Client: How does a small protein grip a surface where long, positively charged side chains surround helices rich in glycine and alanine? That is the problem at this site on a bacterial methylated-DNA--protein-cysteine methyltransferase, a DNA repair enzyme.

The target sequence is: MSQSIQYARFASPIGELLLAARGDRLCRLNMLDGPSDRRLPEGSEEGRSAFLDDVRAQLDAYFAGRSRSFGLLLSQEGTPFQVQVWTELARIPYGETISYAELARRVGSPKASRAVGGANGRNPIAVVVPCHRVIAADGRLGGFGGGCDRKLWLLQHEAQVAGREVPASWFSRENSRATSRADVVSP

My starting design, a 68-residue minibinder, is: MPEYELDEDELGFILEESSDEDVTEEDLEEEIEFLRRMAREGDPGDADWARAVLEVLEAELEEMRRAR

Modelled complex:
């Protein structure tokens, strides 16, 4: 029988996040009330744990610009293809981006950019597994449930902490079209 | 046998990339063939997932052909 889920809420610059863990492994990180905010299994309990306190501390450090990495064990559940995609996401360095086509090449399925993009959008552990670091080759941020504004915030944050330029293309009209709102916010 | 359902994040990305002006009919056909192979030969979870994505992409291909 799998371990029950403990979860907590975390206030962040991109909104309130749900953090969920099975034992000492993070299994969910998503926007509360966003499209990715799926119902947790029956028996899941909100509460504190040493592990969830550690997750919070690492998120605090990330959002403050004090840390560029996470030292957390993960429990990723998905199809073999999805897990393959998410594994490649974890290899994208902080402050860098790759294209959906490049991600497709890295997973060994170079003709499958849409399939790879769908798997990227289905990532259960946002921020820690860096799905935000994948954008279109022409600079479009791409489709993103939860809003292009949150993806842009994370990208700007990482670029600024890493001392990298923020490309003007991220603020194009096409990227405004990719959100459910026309809002583009700065960190 | 449970069927895979695409969530809003997956569907949004698939639909937005399908509307990219640089995507040719041939590009879409190649990805459909990749997914058809996965549906036939893949692990059961991948096969179910591939069938869900195929419904969307095949509809997009038909729309693209109809608009010609």
């Amino acid at each position: 029988m799998s371990q029950s889920i403990q979860y907590a809420r975390f206030a962040s610059p991109i909104g309130e996040l749900l953090l969920a863990a099975r034992g000492d492994r993070l299994c969910r990180l998503n926007m509360l009330d966003g499209p990715s905010d799926r119902r947790l299994p029956e028996g899941s309990e909100e509460g504190r744990s040493a592990f969830l306190d550690d997750v919070r501390a690492q998120l605090d450090a990330y959002f403050a610009g004090r840390s560029r990495s996470f030292g957390l064990l993960l429990s990723q559940e998905g199809t073999p293809f999805q897990v393959q995609v998410w594994t490649e996401l974890a290899r994208i360095p902080y402050g860098e981006t790759i294209s959906y086509a490049e991600l497709a090449r890295r997973v060994g399925s170079p003709k499958a950019s849409r399939a790879v993009g769908g798997a990227n959008g289905r990532n259960p552990i946002a921020v820690v597994v860096p799905c935000h670091r994948v954008i279109a080759a022409d600079g479009r941020l791409g489709g993103f449930g939860g809003g292009c504004d949150r993806k842009l915030w994370l990208l700007q944050h990482e670029a600024q902490v890493a001392g990298r330029e923020v490309p003007a293309s991220w603020f194009s009209r096409e990227n405004s079209r990719a959100t459910s709102r026309a809002d583009v916010v700065s960190p | 046998m449970p069927e895979y359902e695409l969530d809003e994040d997956e569907l949004g990305f698939i639909l937005e990339e399908s509307s990219d002006e640089d995507v040719t009919e041939e590009d879409l056909e190649e990805e459909i063939e990749f997914l058809r192979r996965m549906a036939r030969e893949g692990d059961p979870g991948d096969a179910d997932w591939a069938r869900a994505v195929l419904e969307v992409l095949e509809a997009e291909l038909e729309e693209m052909r109809r608009a010609r």

Consultant: Arginine and lysine offer charge pairing, while small residues leave backbone exposed for packing and hydrogen bonds. Every structure and binding effect here comes from computation rather than measurement. Each mutant is compared with the template, meaning the best design so far.

Client: How would you characterise the effect of p.Glu31Met on binding?

Consultant: Unfavourable: predicted binding suffers. Glu31, in the binder's second helix, forms a salt bridge with the target's Arg114, hydrogen-bonds to the backbone of Arg114 and Ala115, and packs against Ala112 and Arg114. Methionine keeps only the Arg114 packing. It has similar reach but no carboxylate, which probably accounts for the loss.

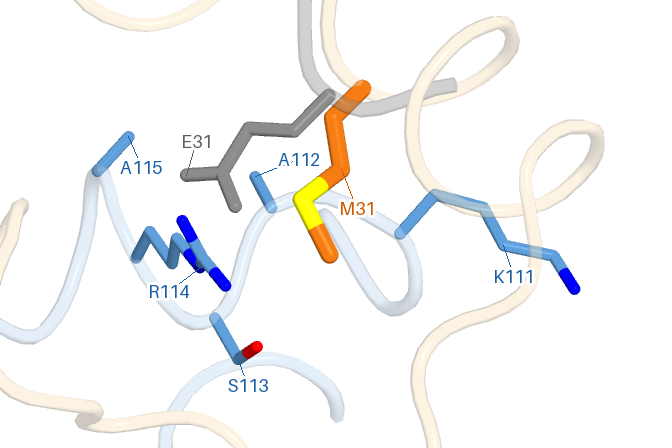
The p.Glu31Met site beside target Lys111 to Ala115, with the old side chain gray, the new one orange and target residues blue. Dashes in these pictures mark polar contacts in a single prediction; the text goes by what most predictions agree on, which may be fewer bonds.

Client: Is p.Gly12Arg + p.Glu21Val affinity-enhancing, affinity-reducing or neutral?

Consultant: Affinity-enhancing, by prediction, so this becomes the template. Position 12, in the binder's first helix, has no stable target contact before or after. In the following loop, Val21 just grazes the target's Arg140, where glutamate made no lasting contact. Some contacts disappear, including the salt bridge from binder Glu17 to Arg140. The contacts don't explain the gain, and neither replacement can take sole credit.

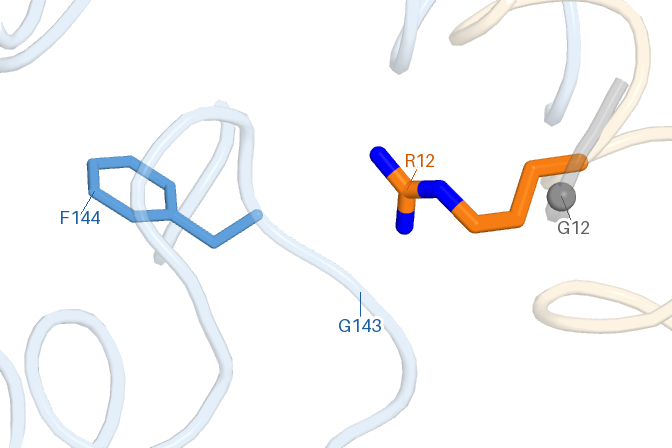
The p.Gly12Arg replacement, with target Gly143 and Phe144.

Client: Suppose I claim that p.Asp9Glu and the template bind about equally. True or false?

Consultant: True, as modelled. Asp9, in the binder's first helix, forms a salt bridge with the target's Arg38. The longer glutamate finds no regular partner, but binder Glu10 takes up Arg38, which may compensate. The template stays.

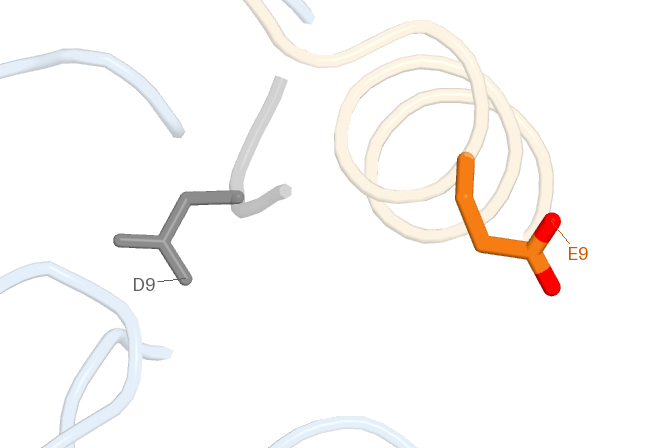
The p.Asp9Glu site, with the old binder overlaid on the new pose and no target residue near enough to draw.

Client: Would you label p.Glu17Asp + p.Glu30Asp a gain, a loss or neutral?

Consultant: Neutral in the prediction, so neither is kept. Position 17, in the binder's first helix, still rests on the target's Gly142 and adds Gly143. Position 30, in the second helix, retains its packing and salt bridge with the target's Lys111. Both acids seem to tolerate shortening, perhaps helped at position 30 by the lysine's flexibility.

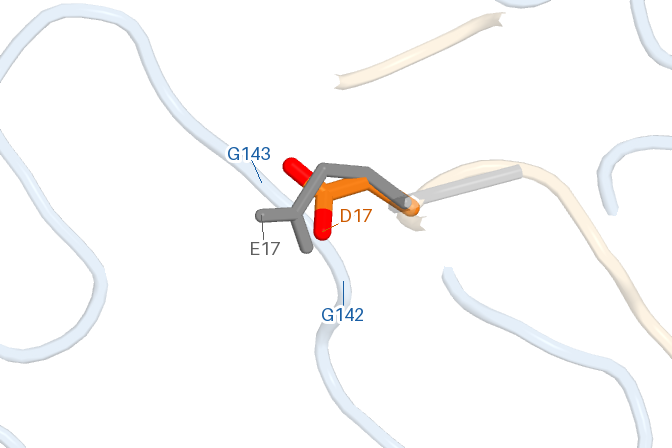
The p.Glu17Asp replacement, with target Gly142 and Gly143.

Client: Does p.Ser18Gln represent an improvement?

Consultant: No, a predicted regression. Ser18, at the end of the binder's first helix, sits against the target's Tyr100. Glutamine gives that up and leans on the target's Arg114. I infer that a small side chain fits better beside the tyrosine ring.

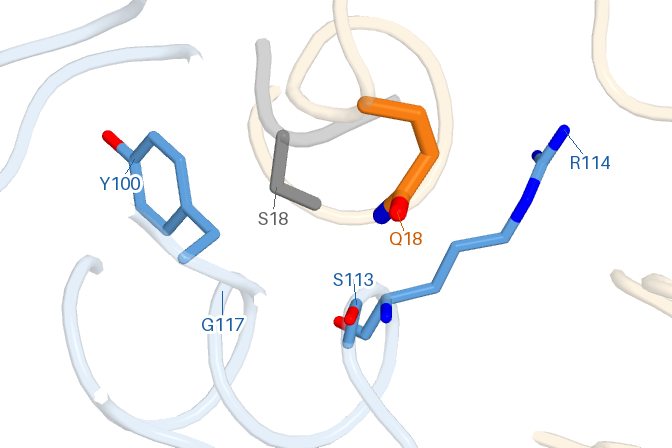
The p.Ser18Gln replacement among target Tyr100, Ser113, Arg114 and Gly117.

Client: Does p.Phe34Ile undermine what the template already does well?

Consultant: No, it is predicted to keep pace. Phe34, in the binder's second helix, covers the target's Ser109 and Ala112, whereas isoleucine lies against Lys111. One nonpolar contact apparently substitutes for another, so the ring seems dispensable. The template keeps phenylalanine.

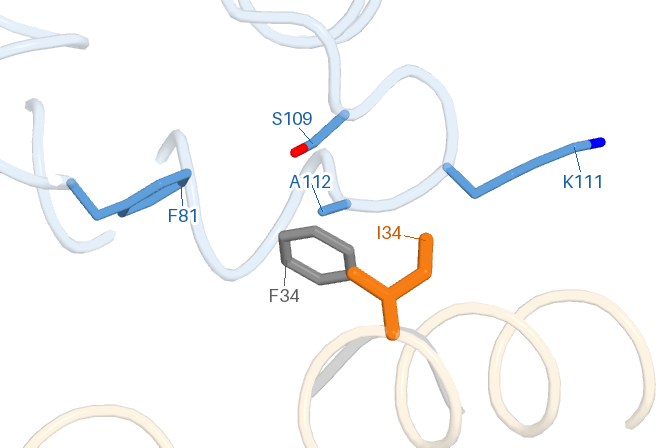
The p.Phe34Ile replacement, with target Phe81, Ser109, Lys111 and Ala112.

Client: What effect does p.Arg12Lys have?

Consultant: Neutral: computed binding is unaltered. Both residues put a positive charge on the binder's first helix, and neither holds a contact with the target. Arg12 stays, though its guanidinium group appears to offer nothing special.

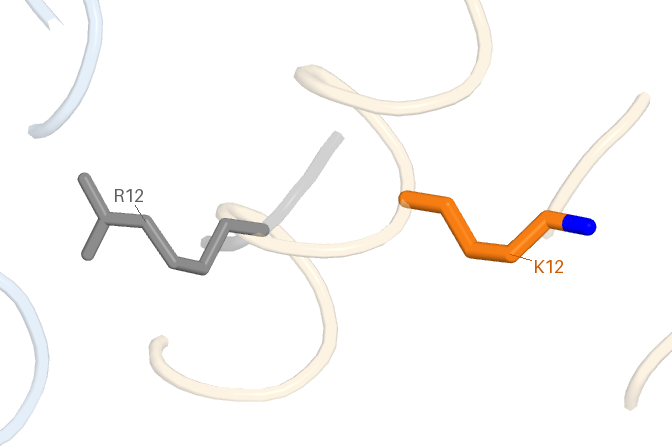
The p.Arg12Lys site, with the old binder superimposed on the new pose and no target residue within drawing range.

Client: How do you classify p.Trp49Tyr for affinity?

Consultant: Affinity-enhancing in the model, and it becomes the template. Trp49, in the binder's third helix, packs against the target's Phe81 and Ala115. Tyrosine preserves both contacts and adds hydrogen bonds to the backbone of Ala115 and Ala119. The likely advantage is a ring that fits the nonpolar patch while carrying a hydroxyl to exposed backbone.

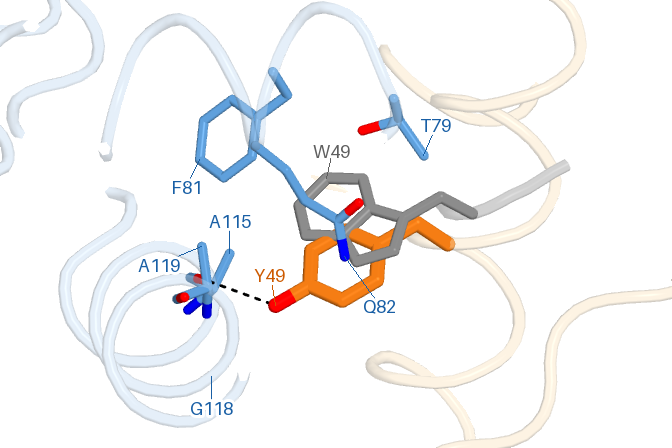
The p.Trp49Tyr replacement among target Thr79, Phe81, Gln82, Ala115, Gly118 and Ala119.

Client: True or false: p.Phe13Ile + p.Met38Ile binds about as well as the template?

Consultant: False; it is predicted to bind worse. Phe13, in the binder's first helix, spreads across the target's Tyr100, Gly117, Asn120, Gly121, Gly143 and Phe144. Met38, in the second helix, touches the target's Phe81. Neither isoleucine maintains a contact, and the binder shifts, losing its Tyr4 hydrogen bond to target Gln82 and its Asp7 salt bridge to target Arg38. Short, branched side chains may not reach these surfaces, but the two effects can't be separated.

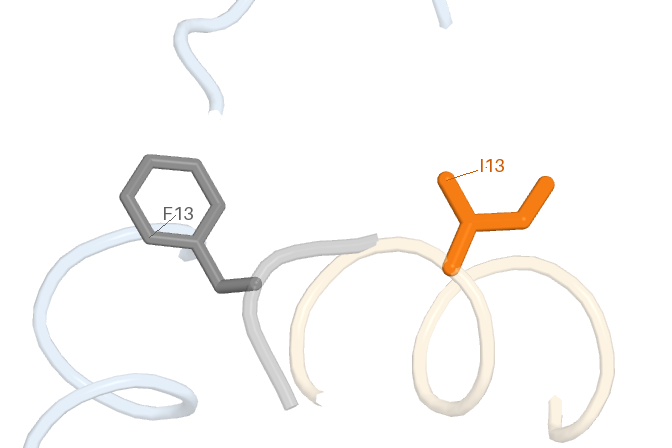
The p.Phe13Ile site, with the old binder overlaid on the new pose and no target residue close enough to show.

Client: And p.Phe13His alone: gain, loss or neutral?

Consultant: Neutral, as computed. Histidine also loses all of Phe13's contacts, and the binder again shifts. In the new position, binder Ile14 meets target Gly121, and binder Leu15 packs against target Arg114 and makes a backbone hydrogen bond with it. These may compensate, so losing the phenylalanine's packing need not be costly in itself. The template retains Phe13.

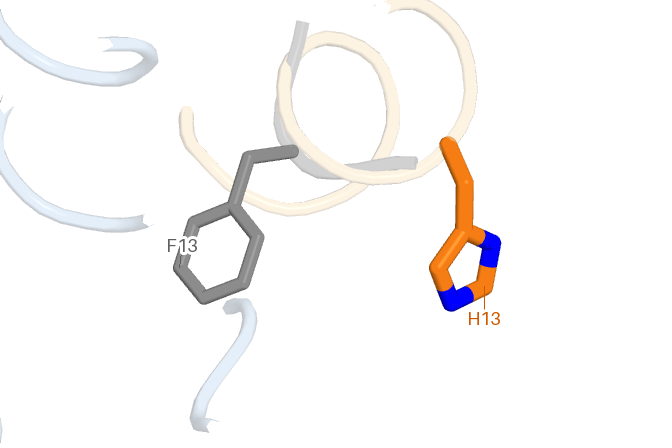
The p.Phe13His site, with the old binder superimposed on the new pose and no target residue near enough to draw.

Client: Is p.Ser19Ala an improvement?

Consultant: Yes, a predicted improvement, and it is carried forward. Ser19, in the loop after the binder's first helix, only brushes the target's Arg140. Alanine packs against the target's Arg114 and makes a backbone hydrogen bond with Arg140. Farther off, binder Tyr4 gains a hydrogen bond and Glu10 a salt bridge, both to target Arg122. Dropping the hydroxyl may let the loop settle more snugly.

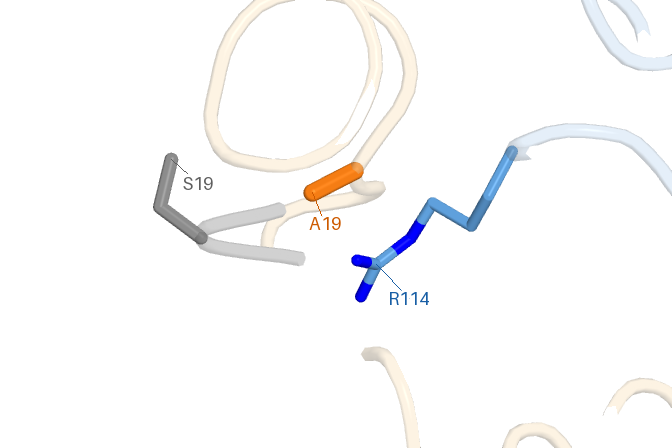
The p.Ser19Ala replacement beside target Arg114, with the old binder overlaid on the new pose.

Client: Does p.Phe13His + p.Val23Pro undermine this template?

Consultant: No, it keeps pace in the prediction, though it isn't adopted. Binder loop position 23 skims the target's Arg114 as either residue. His13 again gives up the phenylalanine's packing, and the binder moves, losing Tyr4's hydrogen bonds to target Gln82 and Arg122. New contacts from binder Ile14, Leu15 and Ser18 plausibly make up the difference.

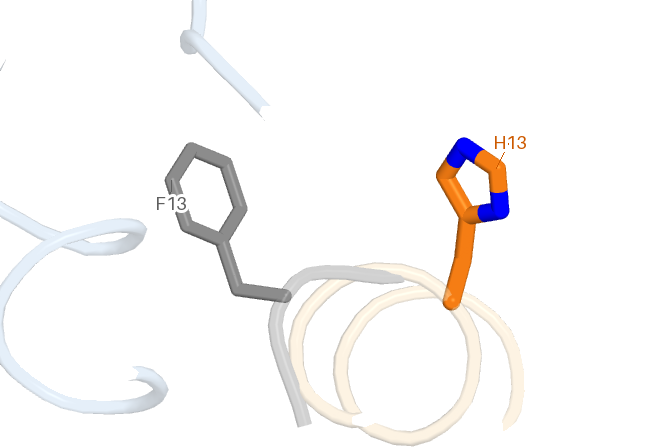
The p.Phe13His site in this double mutant, with the old binder overlaid on the new pose and no target residue in drawing range.

Client: How would you characterise p.Val23Pro + p.Asp43Pro?

Consultant: Neutral: modelled binding is unchanged, and so is the template. Pro23 remains at the fringe of the target's Arg114. Pro43, in the loop before the binder's third helix, rests on the target's Pro80 as aspartate did. That contact apparently needs no charge, and both loops seem to accept proline's rigidity.

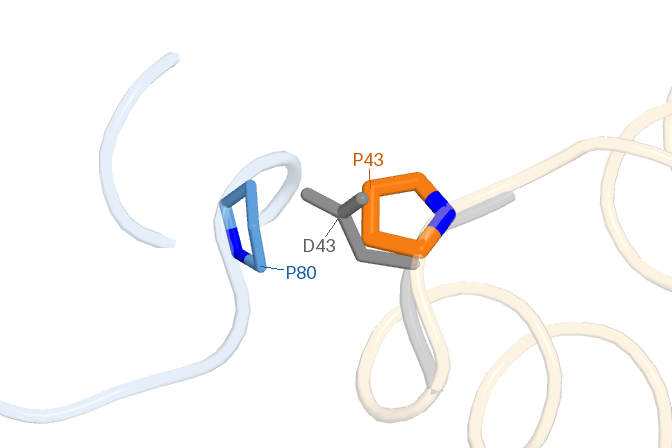
The p.Asp43Pro replacement beside target Pro80.

Client: Does p.Gly45Glu enhance affinity, reduce it or leave it alone?

Consultant: It is predicted to leave it alone, so glycine stays. Gly45, early in the binder's third helix, scarcely reaches the target's Thr79. Glutamate packs against it but finds no charged partner, while binder contacts with target Tyr100, Gly118 and Arg122 are lost elsewhere. Added contact at this edge brings no evident net benefit.

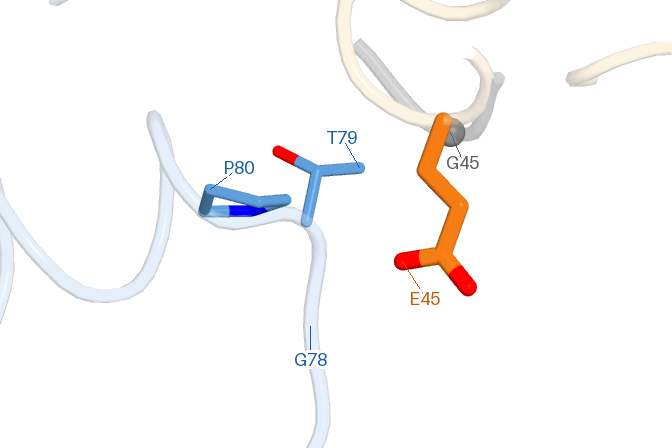
The p.Gly45Glu replacement, with target Gly78, Thr79 and Pro80.

Client: I claim p.Val23Pro on its own binds about like the template. True or false?

Consultant: True, about equally by prediction. Proline, like valine, makes only glancing contact with the target's Arg114. Binder Tyr4 loses its hydrogen bond to target Arg122 at no apparent cost. Position 23 looks peripheral, and valine remains.

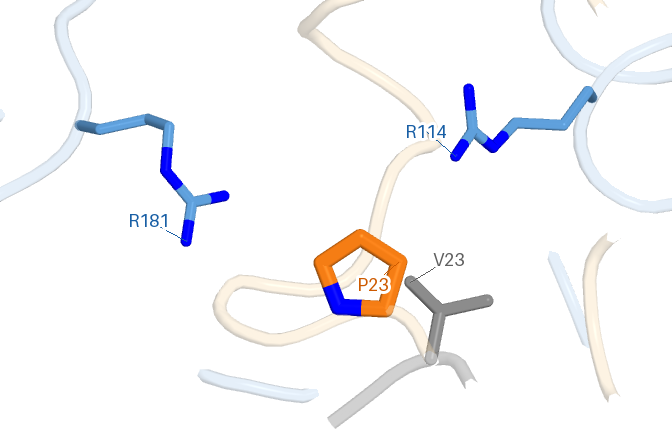
The p.Val23Pro replacement, with target Arg114 and Arg181.

Client: Gain, loss or neutral for p.Glu10Asn?

Consultant: A large predicted loss. Glu10, in the binder's first helix, packs against the target's Gly118 and Arg122 and forms a salt bridge with the latter. Asparagine, shorter and uncharged, merely grazes the target's Asp37. The binder shifts, breaking Tyr4's hydrogen bonds and Asp7's salt bridge to target Arg38. Similar shifts are tolerated with His13, so I suspect the missing glutamate matters more than the movement.

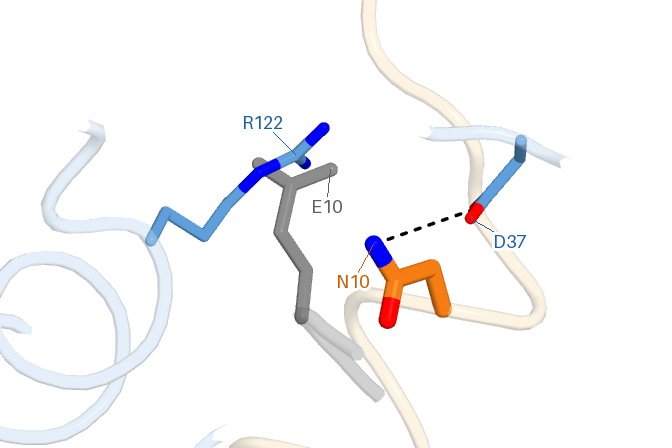
The p.Glu10Asn replacement, with target Asp37 and Arg122 and the old binder superimposed on the new pose.

Client: Does p.Phe13His + p.Leu35Met improve on the template?

Consultant: No, it is a computed regression. His13 again has no lasting contact, and the binder shifts. In its second helix, Met35 packs against the target's Ala115, which leucine hardly reaches. Since the other His13 mutants hold level, methionine or the combination may be responsible, but p.Leu35Met is never tested alone and the contacts give no clear cause.

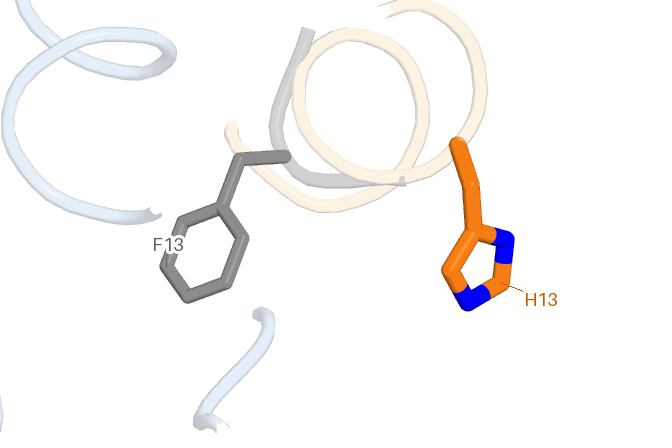
The p.Phe13His site in the mutant also carrying p.Leu35Met, with the old binder overlaid on the new pose and no target residue close enough to draw.

Client: Which design comes out best overall?

Consultant: The one carrying p.Gly12Arg + p.Ser19Ala + p.Glu21Val + p.Trp49Tyr. It is predicted to bind far better than the starting design, with a confidently modelled interface.

Its sequence is: MPEYELDEDELRFILEESADVDVTEEDLEEEIEFLRRMAREGDPGDADYARAVLEVLEAELEEMRRAR

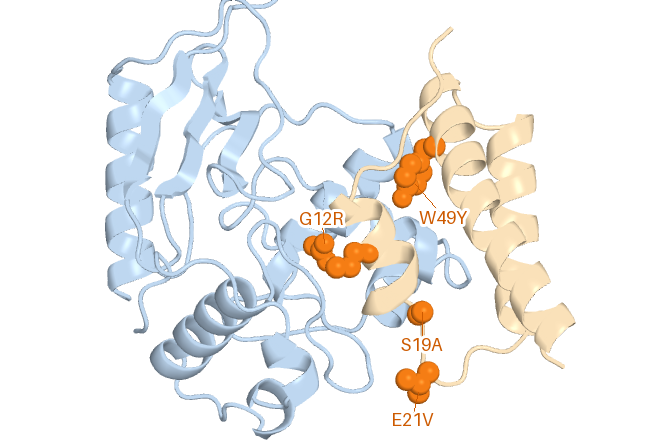
The whole final complex, with the target pale blue, the binder pale orange and side chains that differ from the start as orange spheres.

Client: So what does this target want from a binder?

Consultant: The predictions favour well-placed glutamates: binder Glu10 against target Arg122, and Glu31 against target Arg114 and the adjoining backbone. They favour tyrosine at binder position 49, packing on target Phe81 while hydrogen-bonding to the backbone of Ala115 and Ala119. Small residues suit binder positions 18 and 19, serine beside target Tyr100 and alanine beside Arg114. Binder Phe13 covers the glycine-rich patch, although histidine can match it in a different pose. Arg12 and Val21 are supported only as a pair.

Binder positions 9, 17, 23, 30, 34, 43 and 45 tolerate the replacements tried. The predictions argue against uncharged residues like Asn10 and Met31, the bulkier Gln18, and the pairings of Ile13 with Ile38 and His13 with Met35. Above all, they favour preserving the acids that meet the target's arginines and matching its exposed backbone with hydrogen-bonding groups.